# Mutations in a minibinder against an Actinoplanes restriction endonuclease

The starting design was a 92-residue minibinder that laid helices 2 and 4 against its target, a restriction endonuclease from Actinoplanes.

Target sequence: MNDGYIFYLVGALNREVLAAALTDLTESEVDIGDDGQDDRNWAAPVSCTVTPLIGDLSWHLDIYFTDAVVKTPPTTVAVAFLAARLKTVVAYKEIPLPPSAFWLVDPHGARTRARIYEEDDGYQIDAVERPIAALPLAPVAVIEPWLRS

Starting binder sequence: SLISVAKKILDVAKNAEPNSETVVKILKLLHKAGKMFLAIELSKEENEEFLNILKSIKKELKERFKDQPGYKEMMSMIKFLKKGVTRRLENQ

In silico complex, binder last:
Amino acid sequence: MNDGYIFYLVGALNREVLAAALTDLTESEVDIGDDGQDDRNWAAPVSCTVTPLIGDLSWHLDIYFTDAVVKTPPTTVAVAFLAARLKTVVAYKEIPLPPSAFWLVDPHGARTRARIYEEDDGYQIDAVERPIAALPLAPVAVIEPWLRS
Amino acid sequence: SLISVAKKILDVAKNAEPNSETVVKILKLLHKAGKMFLAIELSKEENEEFLNILKSIKKELKERFKDQPGYKEMMSMIKFLKKGVTRRLENQ
């Protein structure tokens, strides 16, 4: 059973668009808010906590499902759907190791491995394996396959 | 054991020549340690020892490998492991 999603945005966040997209994706009522917000509806079938980030990643989305959620698509379906609806690049982790290993999905469904570091002064996209039009300055490099074994 | 892998990483970080071959060796050992850490529960004493070894590895990497390609990747692994073991100790 999928308990939720953890996504990272590369770009601006429109909370109304995000709420509508998550509602369409899960066919359930969605509560969206900040970590410190007092008037959250934690009883909603889907809750999304948004946190601003510094650096090359702009927002952290912690999406949580209760037992009342209607539909919980797999992560790869959800991330592509959100990237298209939000018109932004969305990053996610498929495996916990190495901690630098991410996938990026653009609004057109293009997908690439990326190496992303969490530095003291913010997130840094160190490399992408394939060029992404939305990230024209991202360095292109082979992501070391031995780090994934 | 996880502790023995960590001690081997420290030994390599202290004693091996800082070059690309050594960085690859350290990264492979760090990845092995990461997999073991995620799979194994340690006692409080073992977690404390592991944390101390990680701090020593971090010191050696900063002193001897800061200019090497792959330095950030090694430090990213160290940060991940330090965060993880610290969280476990807070719960013990």

Binder helix 2 touched the target's helical Trp146 and Leu147 and the loop at Pro96 and Leu97. Helix 4 covered that loop through Ser100 and reached the target's strand residues Tyr117, Glu118 and Gln124. Throughout, residues numbered 96 or higher belong to the target, and the rest to the binder.

All structures and outcomes here were computed, and none came from an assay. Each variant was built on and compared with the baseline, the best design up to that point.

## 1. Position 83

Histidine in place of Lys83, on helix 4, was expected to leave affinity about unchanged. The salt bridge to target Glu118 disappeared without replacement, suggesting that it contributed little. Lysine was retained.

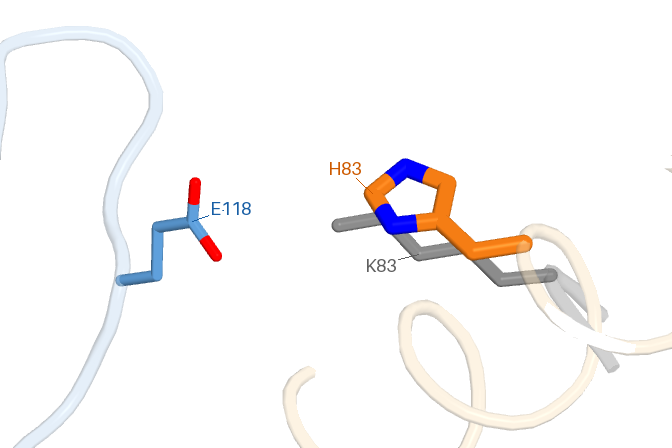
Histidine (orange) in place of Lys83 (gray), with target Glu118 (blue). In every panel, a dashed line is a polar contact in that particular model; only those that persist from model to model count as bonds in the text.

## 2. Position 72

Glycine in place of Lys72, on helix 4, was expected to reduce affinity greatly. Lysine had rested against target Tyr117 and hydrogen-bonded to Gln124. The variant could not be placed reliably, perhaps because glycine removed those contacts and loosened the helix.

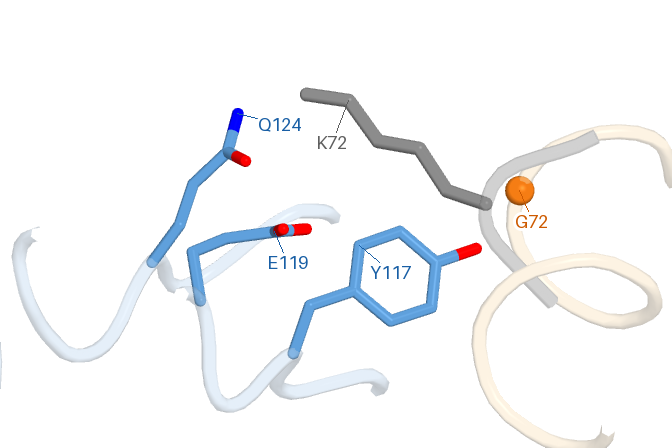
Glycine in place of Lys72, with target Tyr117, Glu119 and Gln124.

## 3. Position 27

With proline in place of Leu27, on helix 2, the design was expected to be a weaker binder. Contact with target Trp146 lapsed, as did that between binder Met77 and target Pro98. Proline lacks a backbone amide hydrogen and may have distorted the helix.

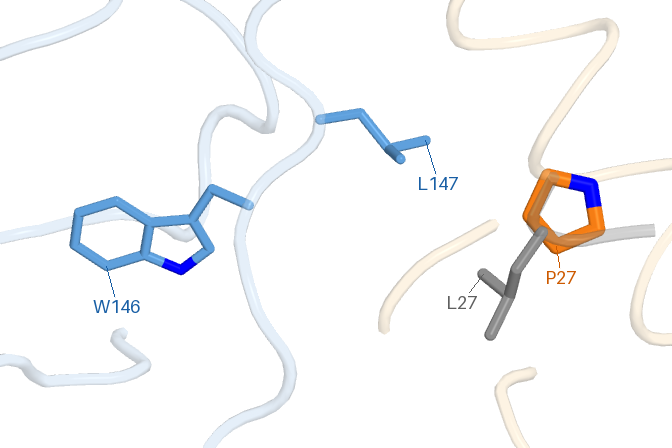
Proline in place of Leu27, with target Trp146 and Leu147.

## 4. Positions 72, 73 and 77

Histidine in place of Lys72, valine in place of Glu73 and tyrosine in place of Met77 were together expected to reduce affinity sharply. Tyr77 preserved methionine's loop contacts, and His72 hydrogen-bonded to target Glu119. However, helix 4 lost its bonds to Ser100, Tyr117 and Gln124, a plausible cause.

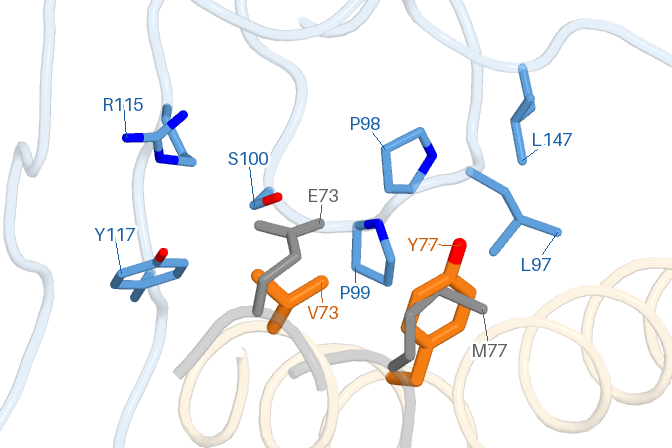
Valine in place of Glu73 and tyrosine in place of Met77, with target Leu97 to Ser100 and Tyr117.

## 5. Position 77

Phenylalanine in place of Met77 was expected to enhance affinity, and this variant became the baseline. The ring gave up target Leu97 but kept Pro98 and Pro99, while binder His31 gained contact with Pro98. Aromatic faces stack well against proline, which may explain the gain.

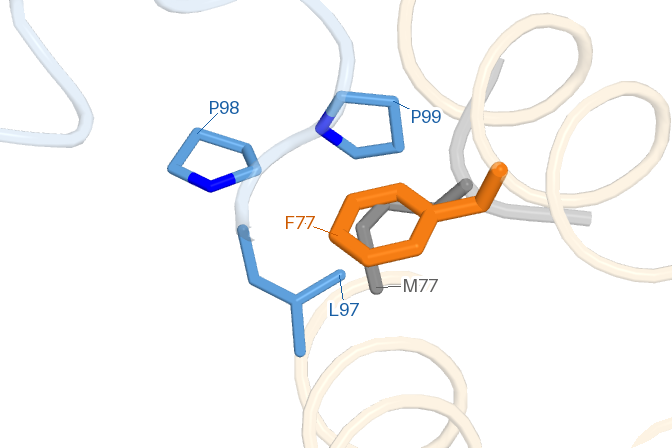
Phenylalanine in place of Met77, with target Leu97, Pro98 and Pro99.

## 6. Position 76

Tryptophan in place of Ser76, on helix 4, was expected to make a much weaker binder. Serine had sat against target Tyr117, and no dependable bound arrangement emerged for the variant. The bulky indole probably lacked room.

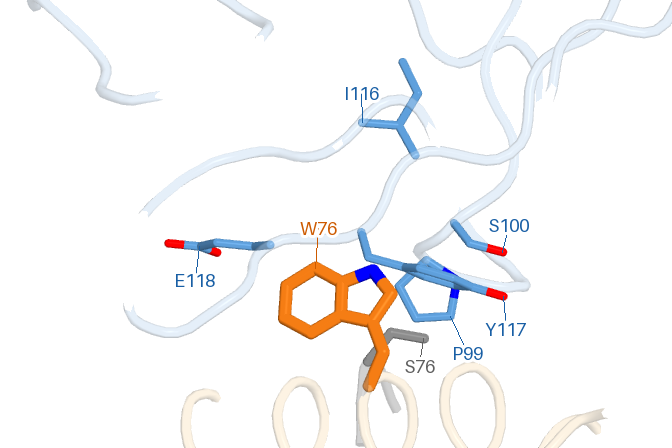
Tryptophan in place of Ser76, with target Pro99, Ser100 and Tyr117.

## 7. Positions 27, 28 and 77

Isoleucine in place of Leu27, arginine in place of Lys28 and tyrosine in place of Phe77 were expected to enhance affinity, and all were carried forward. In the preceding baseline, neither Leu27 nor Lys28 had held a persistent contact. Ile27 now met target Trp146, Arg28 hydrogen-bonded to the backbone of Trp146 and Arg148, and Tyr77 added Leu97 to the proline contacts. No single mutation could be credited, although tyrosine now seemed an unlikely culprit in variant 4.

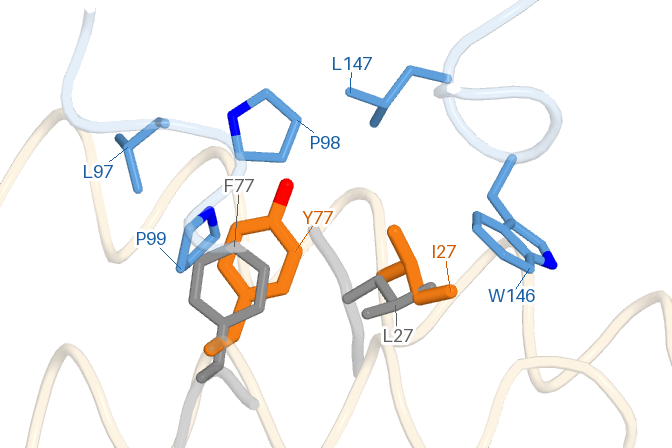
Tyrosine in place of Phe77 and isoleucine in place of Leu27, with target Leu97 to Pro99 and Trp146.

## 8. Position 80

Tyrosine in place of Phe80, on helix 4, was expected to have little effect on affinity and was not adopted. The ring stayed against target Leu97 and Pro99 but left Pro96, apparently a dispensable contact.

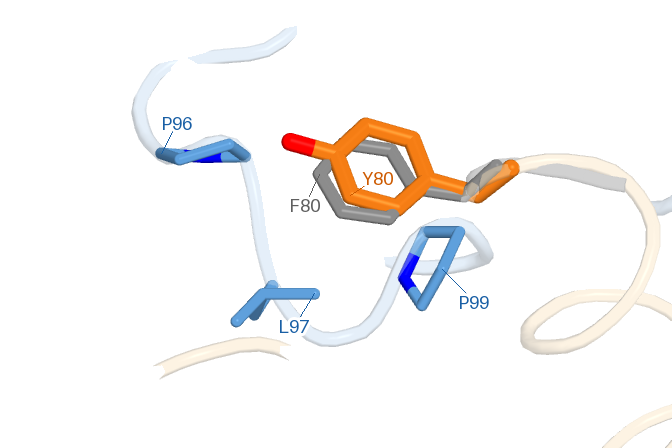
Tyrosine in place of Phe80, with target Pro96, Leu97 and Pro99.

## 9. Positions 27, 31 and 34

Leucine in place of Ile27, glutamine in place of His31 and alanine in place of Gly34, all on helix 2, were expected to reduce affinity. Leu27 kept target Trp146 and Ala34 leaned on Leu97, but Gln31 only grazed Leu147, whereas histidine had engaged it and Leu97. Arg28 also lost its bond to Trp146, and these losses may have outweighed alanine's contribution.

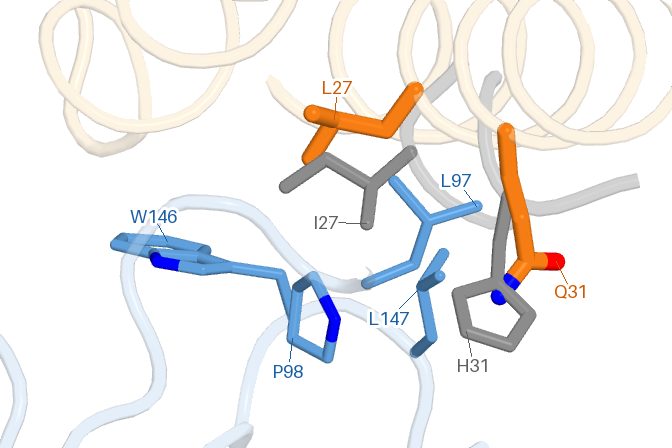
Glutamine in place of His31 and leucine in place of Ile27, with target Leu97, Trp146 and Leu147.

## 10. Positions 24, 38 and 73

The variant with isoleucine in place of Val24, glycine in place of Leu38 and alanine in place of Glu73 was expected to be a far weaker binder. Position 24 had been marginal to the interface. Likelier causes were the loss of leucine's cover over target Pro96 and Leu97, and of glutamate's hydrogen bonds to Ser100 and Tyr117.

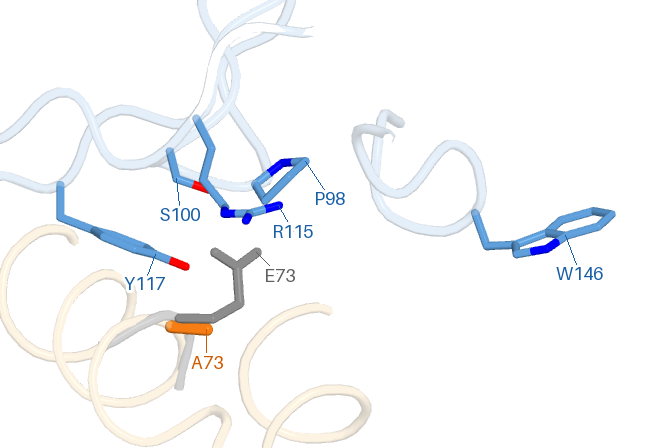
Alanine in place of Glu73, with target Ser100, Tyr117 and Trp146.

## 11. Positions 35, 58 and 73

Valine in place of Lys35, glutamate in place of Lys58 and proline in place of Glu73 were expected to reduce affinity. Pro73 still touched target Tyr117 and Trp146 but could not supply glutamate's hydrogen bonds, a probable cost. Val35 on helix 2 largely withdrew from Leu97, while position 58 on helix 3 made no lasting contact before or after.

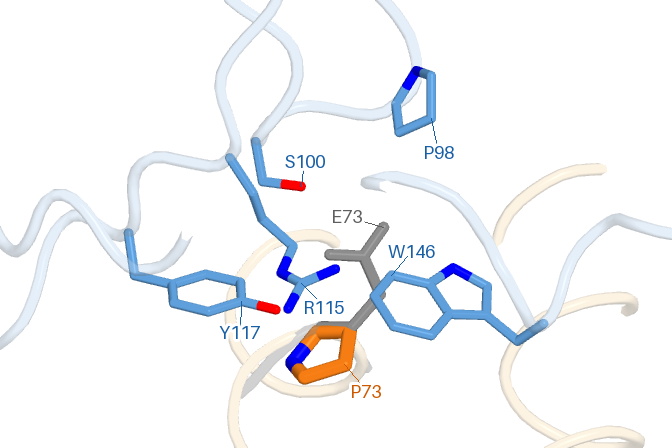
Proline in place of Glu73, with target Ser100, Tyr117 and Trp146.

## 12. Positions 24, 80 and 83

With tyrosine in place of Val24, methionine in place of Phe80 and arginine in place of Lys83, affinity was expected to stay similar, and the baseline stood. Tyr24 reached target Trp146 and bonded to the Arg148 backbone, Met80 kept Leu97 and Pro99 but not Pro96, and Arg83 preserved the Glu118 salt bridge. The added contacts brought no evident net benefit.

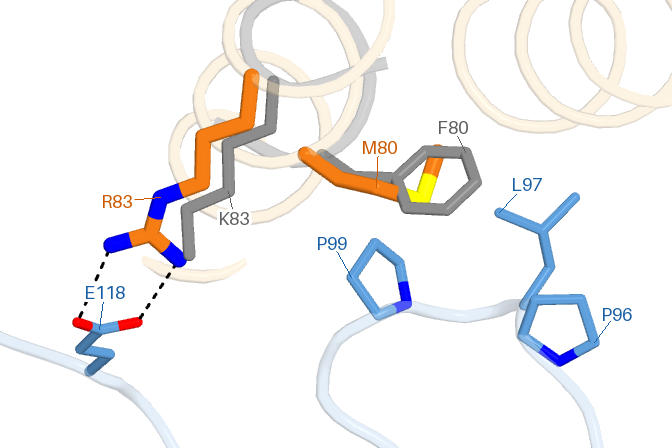
Methionine in place of Phe80 and arginine in place of Lys83, with target Leu97, Pro99 and Glu118.

## 13. Position 28

Phenylalanine in place of Arg28 was expected to give a comparable binder, and arginine stayed. The ring merely brushed target Leu147, and the bonds to the Trp146 and Arg148 backbone vanished. Either they mattered little, or new contacts, such as binder Ile27 against Leu147, compensated.

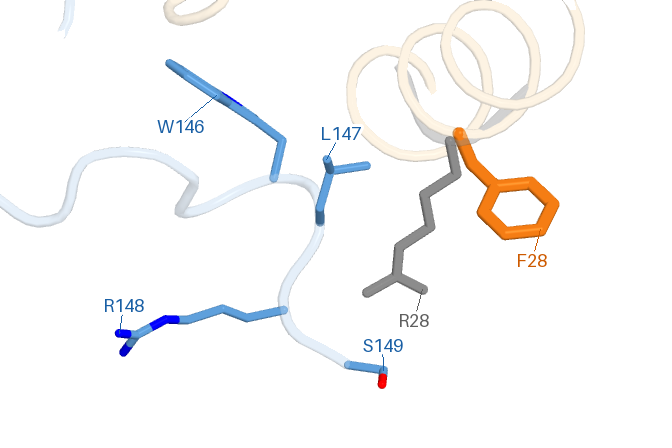
Phenylalanine in place of Arg28, with target Trp146 to Ser149.

## 14. Positions 70, 72 and 76

Isoleucine in place of Gly70, asparagine in place of Lys72 and leucine in place of Ser76 were expected to reduce affinity substantially. Ile70, in a binder loop, settled against target Trp146, and Leu76 added Pro99 and Ser100. Yet Asn72 bonded to Glu119 instead of Gln124, and Glu73 lost its bond to Tyr117. Added bulk may have disturbed this polar network.

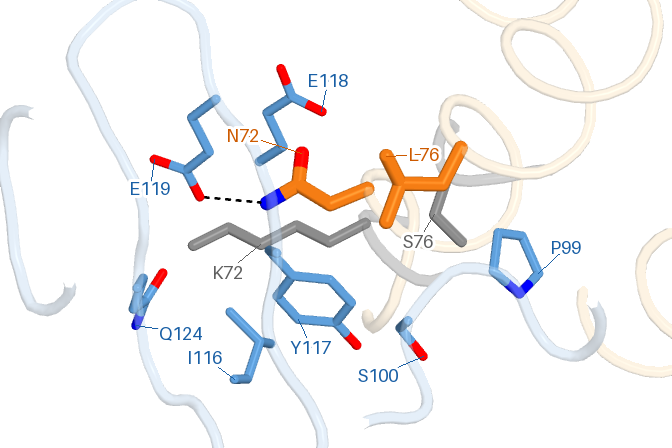
Leucine in place of Ser76 and asparagine in place of Lys72, with target Pro99, Tyr117, Glu119 and Gln124.

## 15. Position 27

Methionine in place of Ile27 was expected to yield a weaker binder. Contact with target Trp146 persisted, but Arg28 lost its bonds to the target backbone. Variant 13 had tolerated that loss, so the contacts did not fully explain the result.

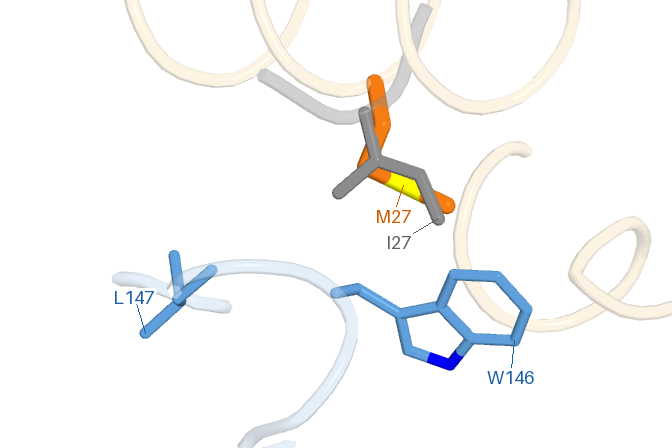
Methionine in place of Ile27, with target Trp146 and Leu147.

## 16. Positions 27, 31 and 70

Phenylalanine in place of Ile27, arginine in place of His31 and tyrosine in place of Gly70 were expected to reduce affinity greatly. The new rings lay against target Trp146, but position 31 lost Leu97 and Leu147, and binder Arg28 and Glu73 disengaged from Trp146. Crowding around the tryptophan was a possible cause.

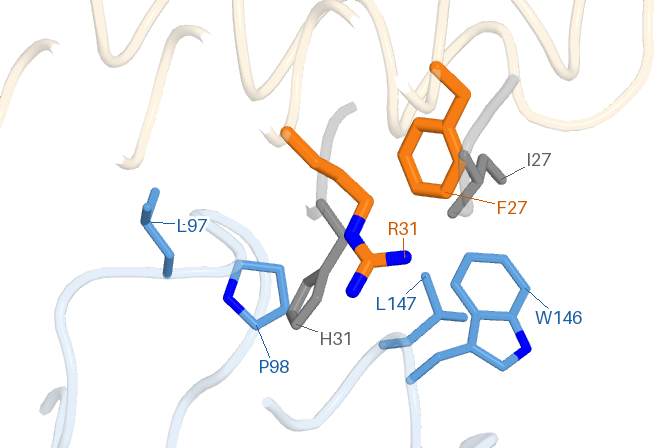
Arginine in place of His31 and phenylalanine in place of Ile27, with target Leu97, Trp146 and Leu147.

## 17. Positions 23, 31 and 73

With tryptophan in place of Val23, methionine in place of His31 and phenylalanine in place of Glu73, the design was expected to be a much weaker binder. Its placement was too uncertain to assign contacts. Val23 on helix 2 had only skimmed target Trp146. Bulk there, or losing histidine's packing or glutamate's hydrogen bonds, could have been responsible.

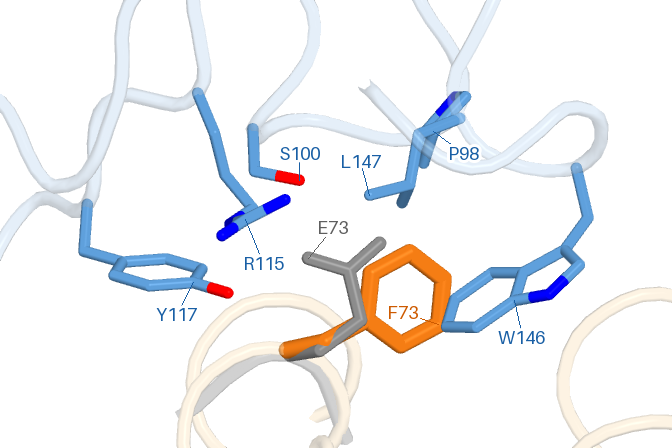
Phenylalanine in place of Glu73, with target Ser100, Tyr117 and Trp146.

## The final design and what the predictions favored

Variant 7 was the best overall, carrying isoleucine in place of Leu27, arginine in place of Lys28 and tyrosine in place of Met77. It was expected to be a far stronger binder than the starting design, and its interface was modelled with confidence.

Final binder sequence: SLISVAKKILDVAKNAEPNSETVVKIIRLLHKAGKMFLAIELSKEENEEFLNILKSIKKELKERFKDQPGYKEMMSYIKFLKKGVTRRLENQ

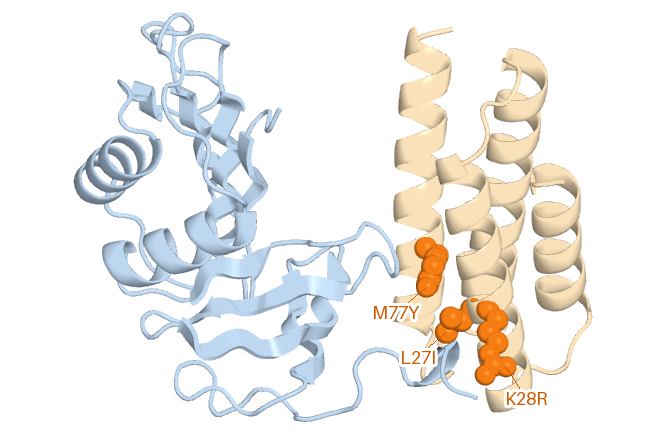
The final complex, with the target pale blue, the binder pale orange and side chains that differ from the start as orange spheres.

The predictions favored an aromatic residue at binder position 77 against target Pro98 and Pro99, the only gain isolated by a single mutation. Beside target Trp146, isoleucine at 27 outperformed methionine. Around target Tyr117, the favored set was lysine at 72, a small serine at 76 and a hydrogen-bonding glutamate at 73. Every variant lacking Glu73, His31 or Leu38 fared worse, although these residues were only changed alongside others.

Position 80 accepted other large, mostly nonpolar side chains, and positions 28 and 83 tolerated losing their polar contacts. The predictions disfavored proline at 27, glycine at 72, bulk at 76, and combinations that added packing at the expense of the hydrogen bonds around target Tyr117.